Researcher: The target is Ribonuclease VapC, perhaps one domain of the full protein. The binder is a minibinder of 63 residues.

Target sequence: MIVLDTSALLDFLIGRPQKPRLLSRIAEDADLHAPHLIDVEALHALGRLVRTGVVSPERAAEARADAGSLTITRYPLGAMADRVWALRDNLSAYGASFVALAEALAAPLVTCDRRLARVSRHYVDVEAF

Starting binder sequence: SSLAEEFKEAKKALEANPDDEEFVKEIVDKAIENMKKNGYLTGDKKKQFRLFIKLVLRQIQEQ

Backbone model:
Amino acid sequence: MIVLDTSALLDFLIGRPQKPRLLSRIAEDADLHAPHLIDVEALHALGRLVRTGVVSPERAAEARADAGSLTITRYPLGAMADRVWALRDNLSAYGASFVALAEALAAPLVTCDRRLARVSRHYVDVEAF
Amino acid sequence: SSLAEEFKEAKKALEANPDDEEFVKEIVDKAIENMKKNGYLTGDKKKQFRLFIKLVLRQIQEQ
Repeated sequence: MIVLDTSALLDFLIGRPQKPRLLSRIAEDADLHAPHLIDVEALHALGRLVRTGVVSPERAAEARADAGSLTITRYPLGAMADRVWALRDNLSAYGASFVALAEALAAPLVTCDRRLARVSRHYVDVEAF
Repeated sequence: SSLAEEFKEAKKALEANPDDEEFVKEIVDKAIENMKKNGYLTGDKKKQFRLFIKLVLRQIQEQ
């Protein structure tokens, strides 16, 4: 059981070269969890990568289709709102949502975001890639 | 999980012989059949397994 953040999802789907340890971590623990927020955040981040020329429109379309093939248990943000609010001095609401879910599930947070990983380690087990 | 076990077995086999398209097909079909026999396979699990195999093959080709 892991909580997957948006950075790890996007790196898993479109990162090049493919990170072997991240691929193995996700594929060998197929019990993936995230807030519903991950879907909005992934679209926003992917759209920016296309606009800035980092990712082609064709690669982005493939990544969106591939995301649809990935089974993630999703959680409503309302269940974590009080904890997200409590974390507001140390984390953005976006980052706090993933940390709050990882706390609630007693599961590690998997991330490729170095800054989020550094702060989140004060609250949960973090696996950074 | 049985998906994770089948993925580990398939990945190992594909790393040994990634360029043989018929071998790749045989490995994937065998893993899907094993999951089906164990009552694990759903439409969603099948799609997820195929995605993982696609990404493994891409990783191997990048090397």

Every structure and every binding outcome discussed here is computed; nothing has been measured.

Researcher: The first mutant is F7M/R58N/E62F. In the starting design, the binder's Phe7, on helix 1, packs against the target's Ala27. Arg58 and Glu62 are on helix 3: Arg58 pairs with the target's Glu62 but sits near its Arg16 and Arg59, while the binder's Glu62 pairs with Arg16 and hydrogen-bonds to the backbone of Gln18. How do you rate this as a modification to the binder's binding?

Modeller: Harmful, most likely, and by a large margin in the predictions. The starting design remains the working design. The model can't settle on a reliable placement for the mutant, so there are no new contacts to read. One plausible reason is that R58N and E62F together remove two charged partners from a charged patch of the target, but the three substitutions can't be separated.

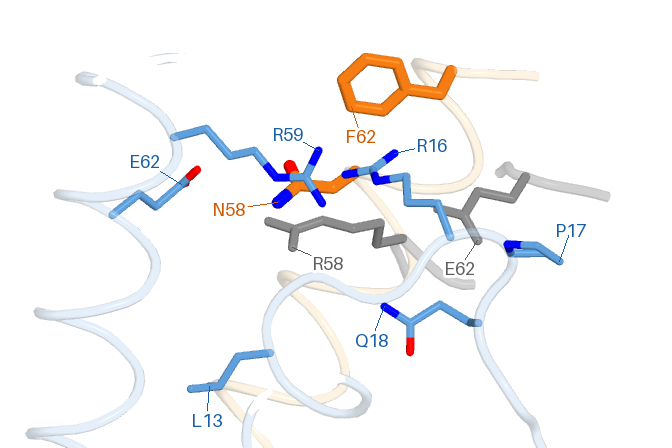
Close-up of R58N and E62F, with the old side chains in gray, the new ones in orange and the target's residues, including Arg16, Gln18, Arg59 and Glu62, in blue. The close-ups each come from a single predicted structure, whose polar contacts are dashed; the discussion ignores those that don't recur across predictions.

Researcher: Next is Q48M/L51I/K54Y, all on helix 3. Gln48 packs on the target's Leu70 and its side chain hydrogen-bonds to the backbone of Thr71. Leu51 packs on Asp66, Ser69 and Leu70, and Lys54 forms salt bridges with Glu62 and Asp66. Does this mutant push the affinity up or down?

Modeller: Down, and far down, by prediction. The working design is unchanged. Again the mutant has no dependable docked position. K54Y gives up a positive charge facing two of the target's acids, which may matter most, though Q48M also removes a polar group that was hydrogen-bonded.

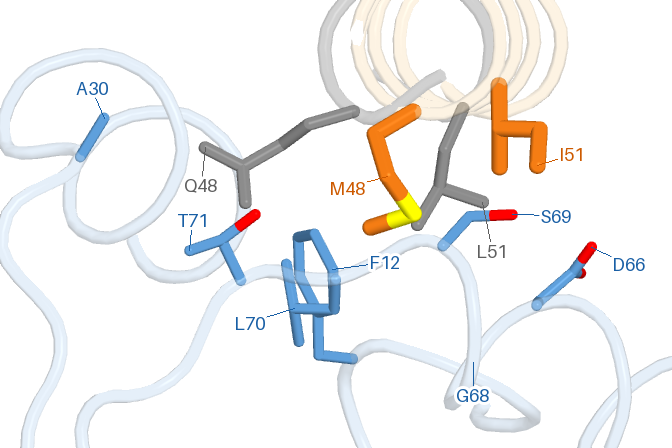
Close-up of Q48M and L51I, laid onto the earlier design's pose, with the target's Asp66, Ser69, Leu70 and Thr71.

Researcher: Now K8R/Q59I. Lys8, on helix 1, packs on the target's Glu28. Gln59, on helix 3, packs on Gln18 and Pro20. Could this cost the binder some of its grip on the target?

Modeller: No, the predicted grip tightens, so this mutant becomes the working design. Arg8 now forms a salt bridge with Glu28, and Ile59 keeps Gln18 and Pro20 while adding Leu23. Elsewhere, the binder's Phe7 also reaches Leu23, and its Glu62 hydrogen-bonds with Gln18. A greasy side chain probably suits the Pro20 and Leu23 surface better than an amide does, but the share owed to each substitution is unknown.

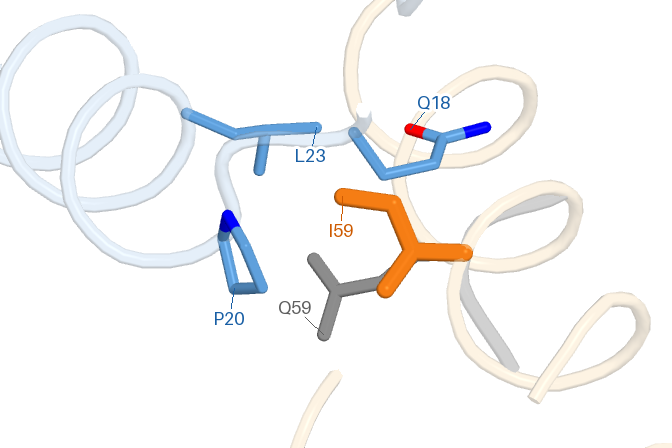
Close-up of Q59I with the target's Gln18, Pro20 and Leu23.

Researcher: On that design, take K45I/V56L/Q61R, all on helix 3. Lys45 and Gln61 have no lasting contact with the target, and Val56 packs on Leu23. Is binding lower or higher afterwards?

Modeller: Higher, according to the predictions, and the working design now carries these three substitutions too. Ile45 and Arg61 still touch nothing steadily, and Leu56 rests on the same Leu23. Leucine is larger than valine and may cover that residue better, but the listed contacts barely change and don't really explain the gain.

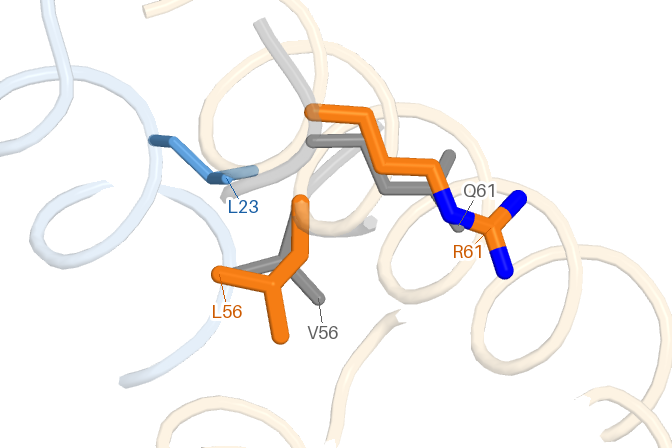
Close-up of V56L and Q61R with the target's Leu23.

Researcher: The next mutant is D44Y/K47E/L55W, again on helix 3. Asp44 only grazes the target's Ser69 and Thr71, Lys47 packs on Ser69, and Leu55 packs on Phe12. Is it likely to hurt the interaction with the target?

Modeller: Yes, it likely hurts it badly. The working design stays. No trustworthy arrangement of the complex emerges. Tryptophan is much bulkier than leucine and may not fit beside Phe12, though D44Y and K47E could equally be involved.

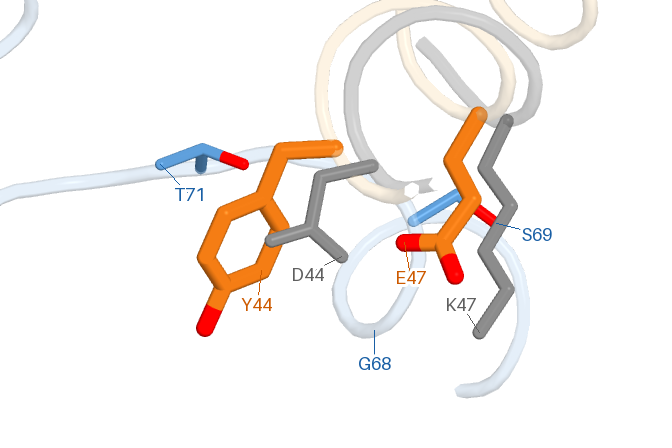
Close-up of D44Y and K47E, laid onto the earlier design's pose, with the target's Gly68, Ser69 and Thr71.

Researcher: Consider Q48K/R58Y. Gln48 now packs on both Leu70 and Thr71 and keeps its side-chain hydrogen bond to the backbone of Thr71. Arg58 pairs with the target's Glu62 and packs on Arg59, despite the like charge there. Which direction does the affinity move?

Modeller: Downward, by a wide margin in the model, so the working design holds. The mutant's binding position is too uncertain to interpret. R58Y removes the positive charge that answers the target's Glu62, a likely weakness, but Q48K changes a hydrogen-bonded position at the same time.

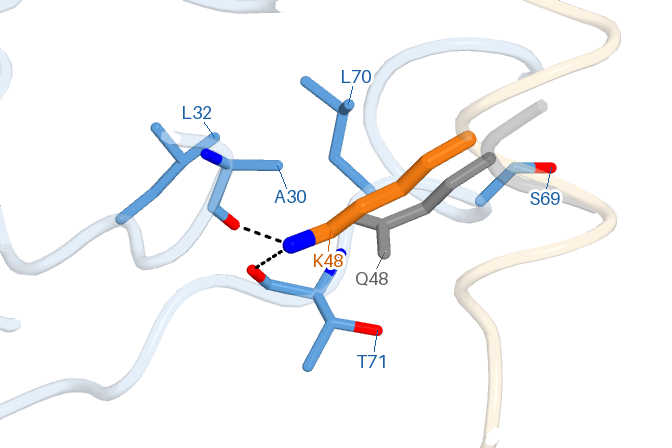
Close-up of Q48K with the target's Ser69, Leu70 and Thr71.

Researcher: What about F7K/Q48H/E62T? Phe7 packs on the target's Leu23 and Ala27, Gln48 has the contacts just described, and the binder's Glu62 hydrogen-bonds with Gln18. How do you rate it for binding?

Modeller: Harmful, most likely, with a large predicted loss. The working design is kept. The computed complex is unreliable, leaving no replacement contacts to describe. F7K puts a charge where an aromatic ring met two nonpolar residues, which is probably unfavorable; the other two substitutions may add to the damage.

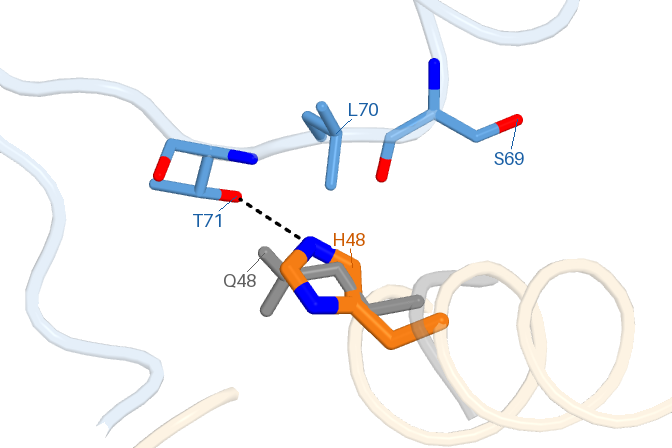
Close-up of Q48H with the target's Ser69, Leu70 and Thr71.

Researcher: Then L56V/E62I. Leu56 packs on Leu23, and the binder's Glu62 hydrogen-bonds with Gln18. Does this push the affinity up or down?

Modeller: Down, and strongly so in the predictions; the working design doesn't change. Val56 still packs on Leu23. Ile62 packs on Gln18 but can't hydrogen-bond through its side chain, and the binder's Phe52 loses its contact with Ile26. The lost polar contact may contribute, yet these changes look modest beside so large a drop.

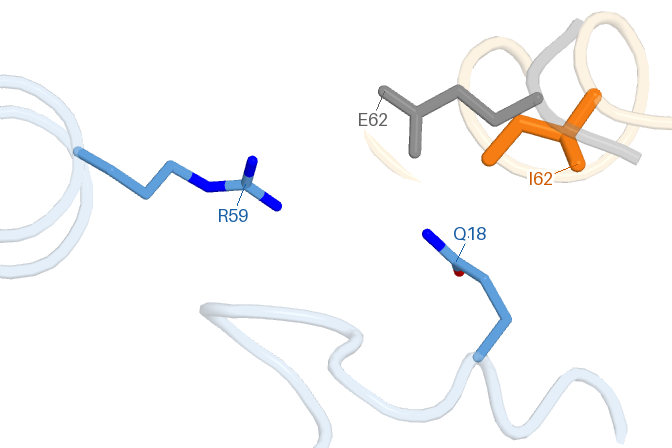
Close-up of E62I with the target's Gln18 and Arg59.

Researcher: Here is K47R/L56K/R58Q. Lys47 packs on Ser69, Leu56 on Leu23, and Arg58 pairs with the target's Glu62 while lying against Arg59. Could this cost the binder some of its grip?

Modeller: Yes, the modelled grip loosens greatly, and the working design stands. The prediction gives no firm placement. L56K swaps a nonpolar side chain facing Leu23 for a charged one, a reasonable suspect, but R58Q also removes a salt-bridge partner.

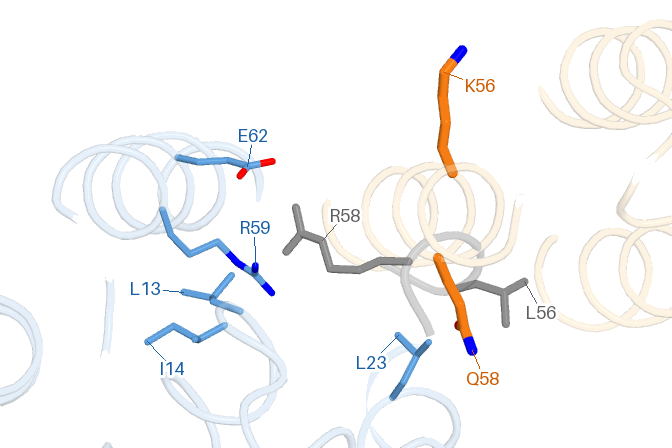
Close-up of R58Q and L56K, laid onto the earlier design's pose, with the target's Leu23, Arg59 and Glu62.

Researcher: Next, F7W/R8Y/E62Q. Phe7 packs on Leu23 and Ala27, Arg8 packs on and pairs with Glu28, and the binder's Glu62 hydrogen-bonds with Gln18. Is binding lower or higher?

Modeller: Neither; it is predicted to be essentially the same, so the working design is retained. Trp7 keeps Leu23 and Ala27 and adds Ser24. Tyr8 loses steady contact with the target, while Gln62 keeps the hydrogen bond with Gln18. The broader aromatic surface at position 7 may offset the loss at position 8.

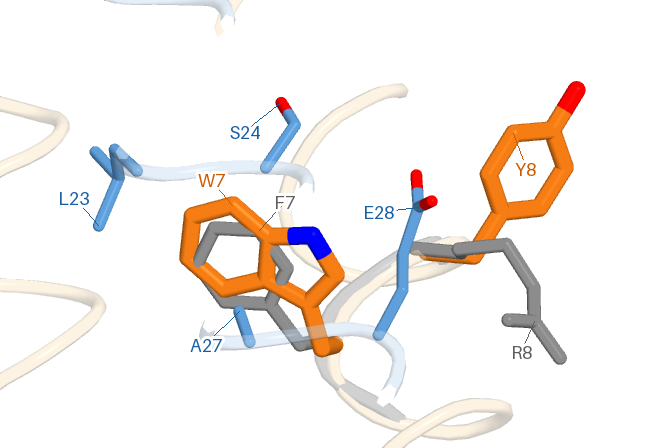
Close-up of F7W and R8Y with the target's Leu23, Ser24, Ala27 and Glu28.

Researcher: Now N38A/Y40E/L55Y. Asn38, on helix 2, and Tyr40, in a loop, have no steady contact with the target. Leu55, on helix 3, packs on Phe12. Is this mutant likely to hurt the interaction?

Modeller: No, it should actually help, and it becomes the working design. Tyr55 packs on Phe12, Leu13, Leu23 and Asp66, and its side chain hydrogen-bonds to the backbone of Leu13 and to Asp66. The binder's Lys11 gains a hydrogen bond with Ser24, and its Leu51 reaches Phe12. Ala38 and Glu40 still touch nothing steadily. Tyrosine joins an aromatic ring to a polar hydroxyl, which probably suits this mixed surface, though the gain belongs to the set.

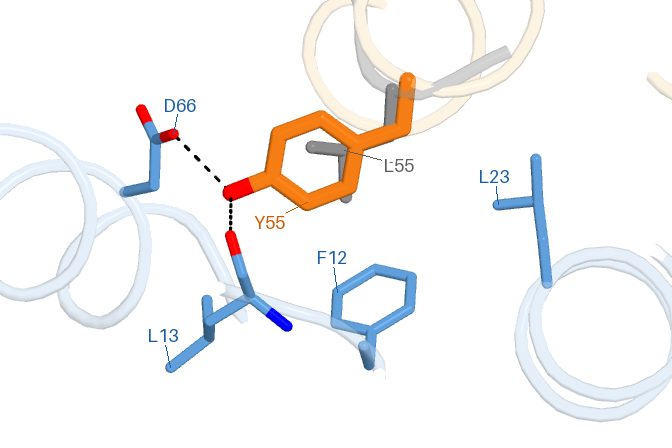
Close-up of L55Y with the target's Phe12, Leu13, Leu23 and Asp66.

Researcher: On this newer design, try D44H/Q48I/L51P. Asp44 brushes Ser69 and Thr71. Gln48 packs on Leu70 and Thr71 and hydrogen-bonds to the latter's backbone. Leu51 packs on Phe12, Asp66 and Ser69. Which way does the affinity move?

Modeller: Downward, and a long way, by prediction. The working design remains. The complex can't be placed with confidence. Proline tends to disrupt a helix, so L51P could disturb much of helix 3; Q48I also removes a hydrogen-bonding side chain.

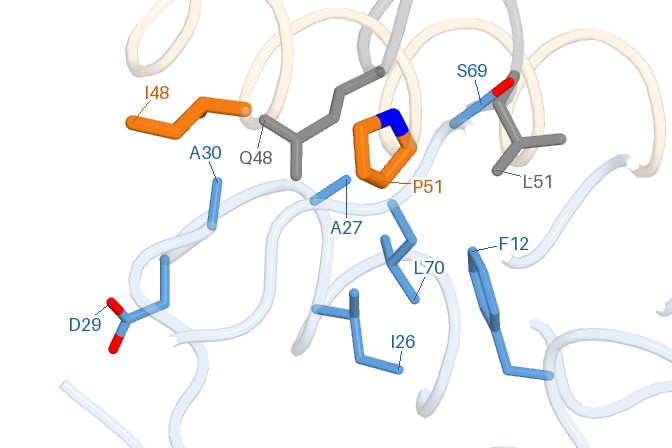
Close-up of Q48I and L51P, laid onto the earlier design's pose, with the target's Phe12, Ser69 and Leu70.

Researcher: Then Y55R/R58E. Tyr55 has the packing and two hydrogen bonds you describe, and Arg58 pairs with the target's Glu62 near Arg59. How do you rate this pair?

Modeller: Harmful, most likely: a plain predicted loss, though not among the largest. The working design is unchanged. Arg55 hydrogen-bonds to the backbone of Phe12 and Leu13 and to Gln18, and packs on Phe12 and Leu23. The binder's Glu62 gains a salt bridge with Arg16. Against that, Glu58 now sits near the target's Glu62, and this like-charge repulsion may outweigh the new contacts.

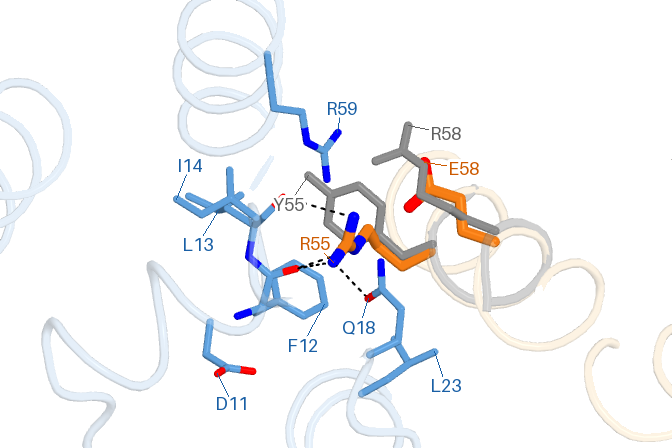
Close-up of Y55R and R58E with the target's Phe12, Leu13, Gln18, Leu23 and Arg59.

Researcher: Take F7V/R8K on helix 1. Phe7 packs on Leu23 and Ala27, and Arg8 packs on Glu28. Does this push the affinity up or down?

Modeller: Down, with a large predicted drop, so the working design stays in place. Val7 keeps Ala27 but loses Leu23, and Lys8 has no steady contact with the target. The smaller side chain at position 7 probably leaves part of the nonpolar surface uncovered, although R8K may share the blame.

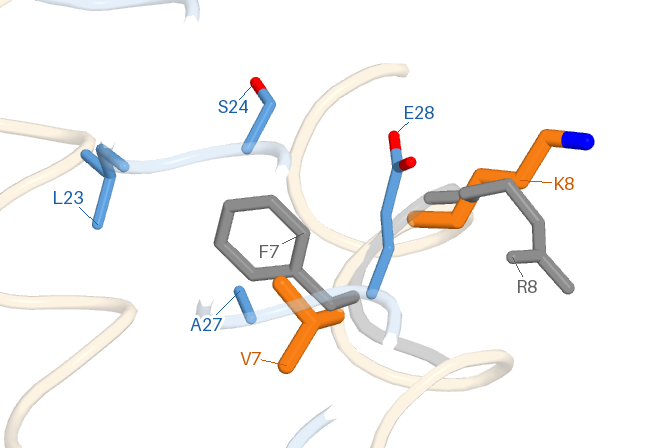
Close-up of F7V and R8K with the target's Leu23, Ala27 and Glu28.

Researcher: Next is F7D/F52Y/I59Q. Phe7 packs on Leu23 and Ala27. Phe52, on helix 3, packs on Phe12, Leu23, Ile26, Ala27 and Leu70. Ile59 packs on Gln18, Pro20 and Leu23. Could this cost the binder some of its grip?

Modeller: Yes, the grip is expected to loosen severely. The working design is kept. The model finds no convincing pose. All three substitutions add polarity to side chains that meet largely nonpolar surface, a likely common problem, but their separate effects are unknown.

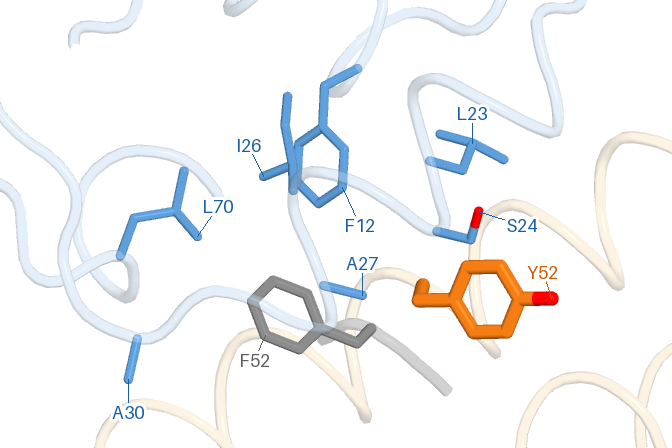
Close-up of F52Y with the target's Phe12, Leu23, Ile26, Ala27 and Leu70.

Researcher: And K47S/Y55F/I59N? Lys47 packs on Ser69. Tyr55 packs on Phe12, Leu13, Leu23 and Asp66, with hydrogen bonds to the backbone of Leu13 and to Asp66. Ile59 packs on Gln18, Pro20 and Leu23. Is binding lower or higher?

Modeller: Lower, a plain drop in the predictions, so the working design holds. Phe55 keeps all the packing but neither hydrogen bond. Asn59 hydrogen-bonds with Gln18 but no longer packs on Pro20 or Leu23, and Ser47 hardly reaches Ser69. Leu51 loses Phe12, the binder's Glu62 loses Gln18, and Arg58 comes near Arg16. Losing the tyrosine hydroxyl is a plausible part of the cost, but not an isolated one.

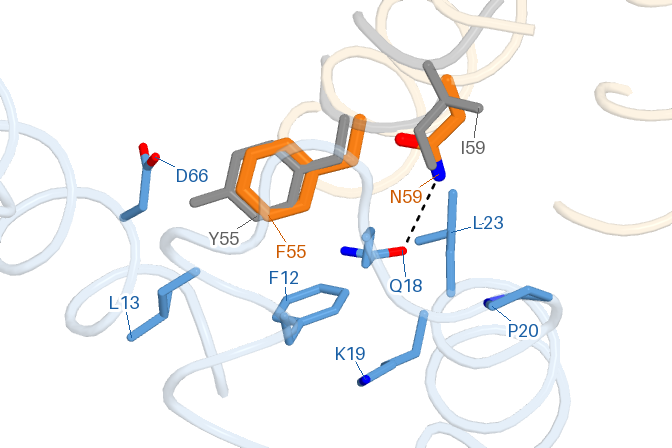
Close-up of Y55F and I59N with the target's Phe12, Leu13, Gln18, Pro20, Leu23 and Asp66.

Researcher: Now F52L/L56V/E62R. Phe52 has its five packing contacts, Leu56 packs on Leu23, and the binder's Glu62 hydrogen-bonds with Gln18. Is this likely to hurt the interaction?

Modeller: Yes, it likely hurts it greatly; the working design doesn't move. The whole binder shifts. Leu52 keeps only Phe12 and Ala27, while Val56 and Arg62 have just marginal contact with Leu23 and Gln18. Ala4 loses Glu28, and Phe7 loses Leu23 and Ala27. The binder's Phe23 now packs on Pro20, its Ile27 packs on Ser24 and its Lys30 hydrogen-bonds with Ser24. Smaller side chains at 52 and 56 probably fill the nonpolar surface less well.

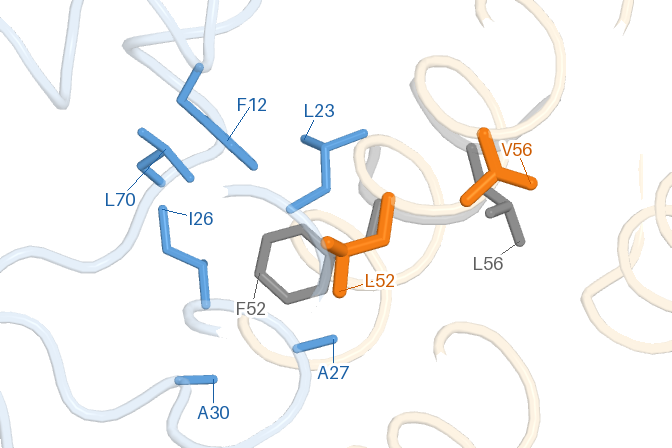
Close-up of F52L and L56V with the target's Phe12, Leu23, Ile26, Ala27 and Leu70.

Researcher: Then R8D/Y55W/I59V. Arg8 packs on Glu28, Tyr55 has its packing and paired hydrogen bonds, and Ile59 packs on Gln18, Pro20 and Leu23. Which direction does the affinity move?

Modeller: Downward, by a large predicted margin, and the working design stands. No usable picture of the mutant's contacts results. R8D places a negative charge opposite the target's Glu28, which is likely unfavorable, but Y55W alters a central contact as well.

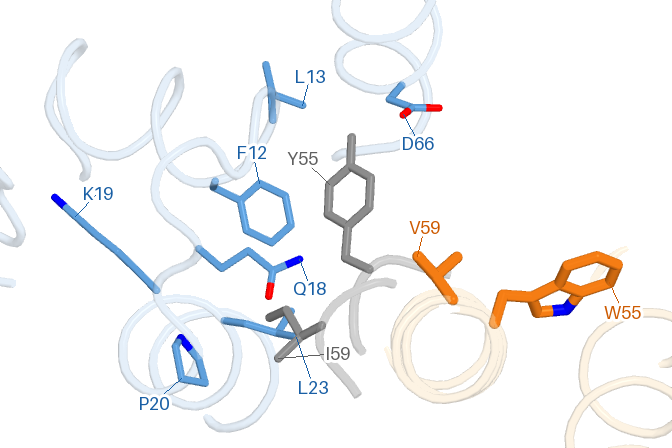
Close-up of Y55W and I59V, laid onto the earlier design's pose, with the target's Phe12, Leu13, Gln18, Pro20, Leu23 and Asp66.

Researcher: Which design is the overall best, then?

Modeller: The one combining K8R/Q59I, K45I/V56L/Q61R and N38A/Y40E/L55Y. It is predicted to bind far better than the starting design.

Final binder sequence: SSLAEEFREAKKALEANPDDEEFVKEIVDKAIENMKKAGELTGDIKKQFRLFIKYLLRIIREQ

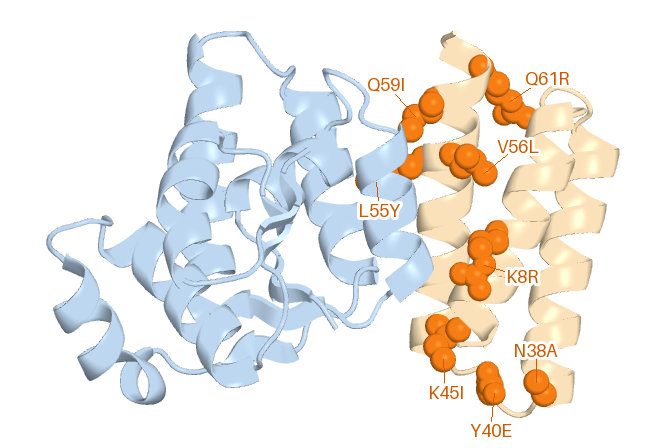
The whole final complex, with the target in pale blue, the binder in pale orange and the side chains that differ from the start as orange spheres.

Researcher: What does this target want from a binder?

Modeller: The predictions favor a nonpolar core with polar and charged contacts around it. At position 7, they favor a large aromatic side chain over Leu23 and Ala27: Phe works and Trp is tolerated, while the mutants with Met, Val, Lys or Asp all fare far worse. Phe52 spans Phe12, Leu23, Ile26, Ala27 and Leu70, and neither Tyr nor Leu appears in a successful mutant. Leu56 and Ile59 suit the Leu23 and Pro20 side, with Leu at 56 and Ile at 59 each arriving in an improved set.

Researcher: And the polar positions?

Modeller: Tyr55 offers both packing and hydrogen bonds, to the backbone of Leu13 and to Asp66. Phe, Arg and Trp there all come with losses. Keep Gln48 for the backbone of Thr71; Met, Lys, His and Ile all appear in much weaker mutants. Positive charge at 54 and 58 faces the target's acids, Glu62 and, for Lys54, also Asp66. At position 62, Glu or Gln can hydrogen-bond with Gln18. Arg8 suits Glu28, but the neutral result with Tyr8 suggests that contact isn't essential.

Researcher: What should be avoided?

Modeller: Charge or small side chains at position 7, charge at 56, acids facing Glu28 or the target's Glu62, and proline within helix 3. Since every mutant combines substitutions, these are leanings from the predictions, not proven effects of single residues.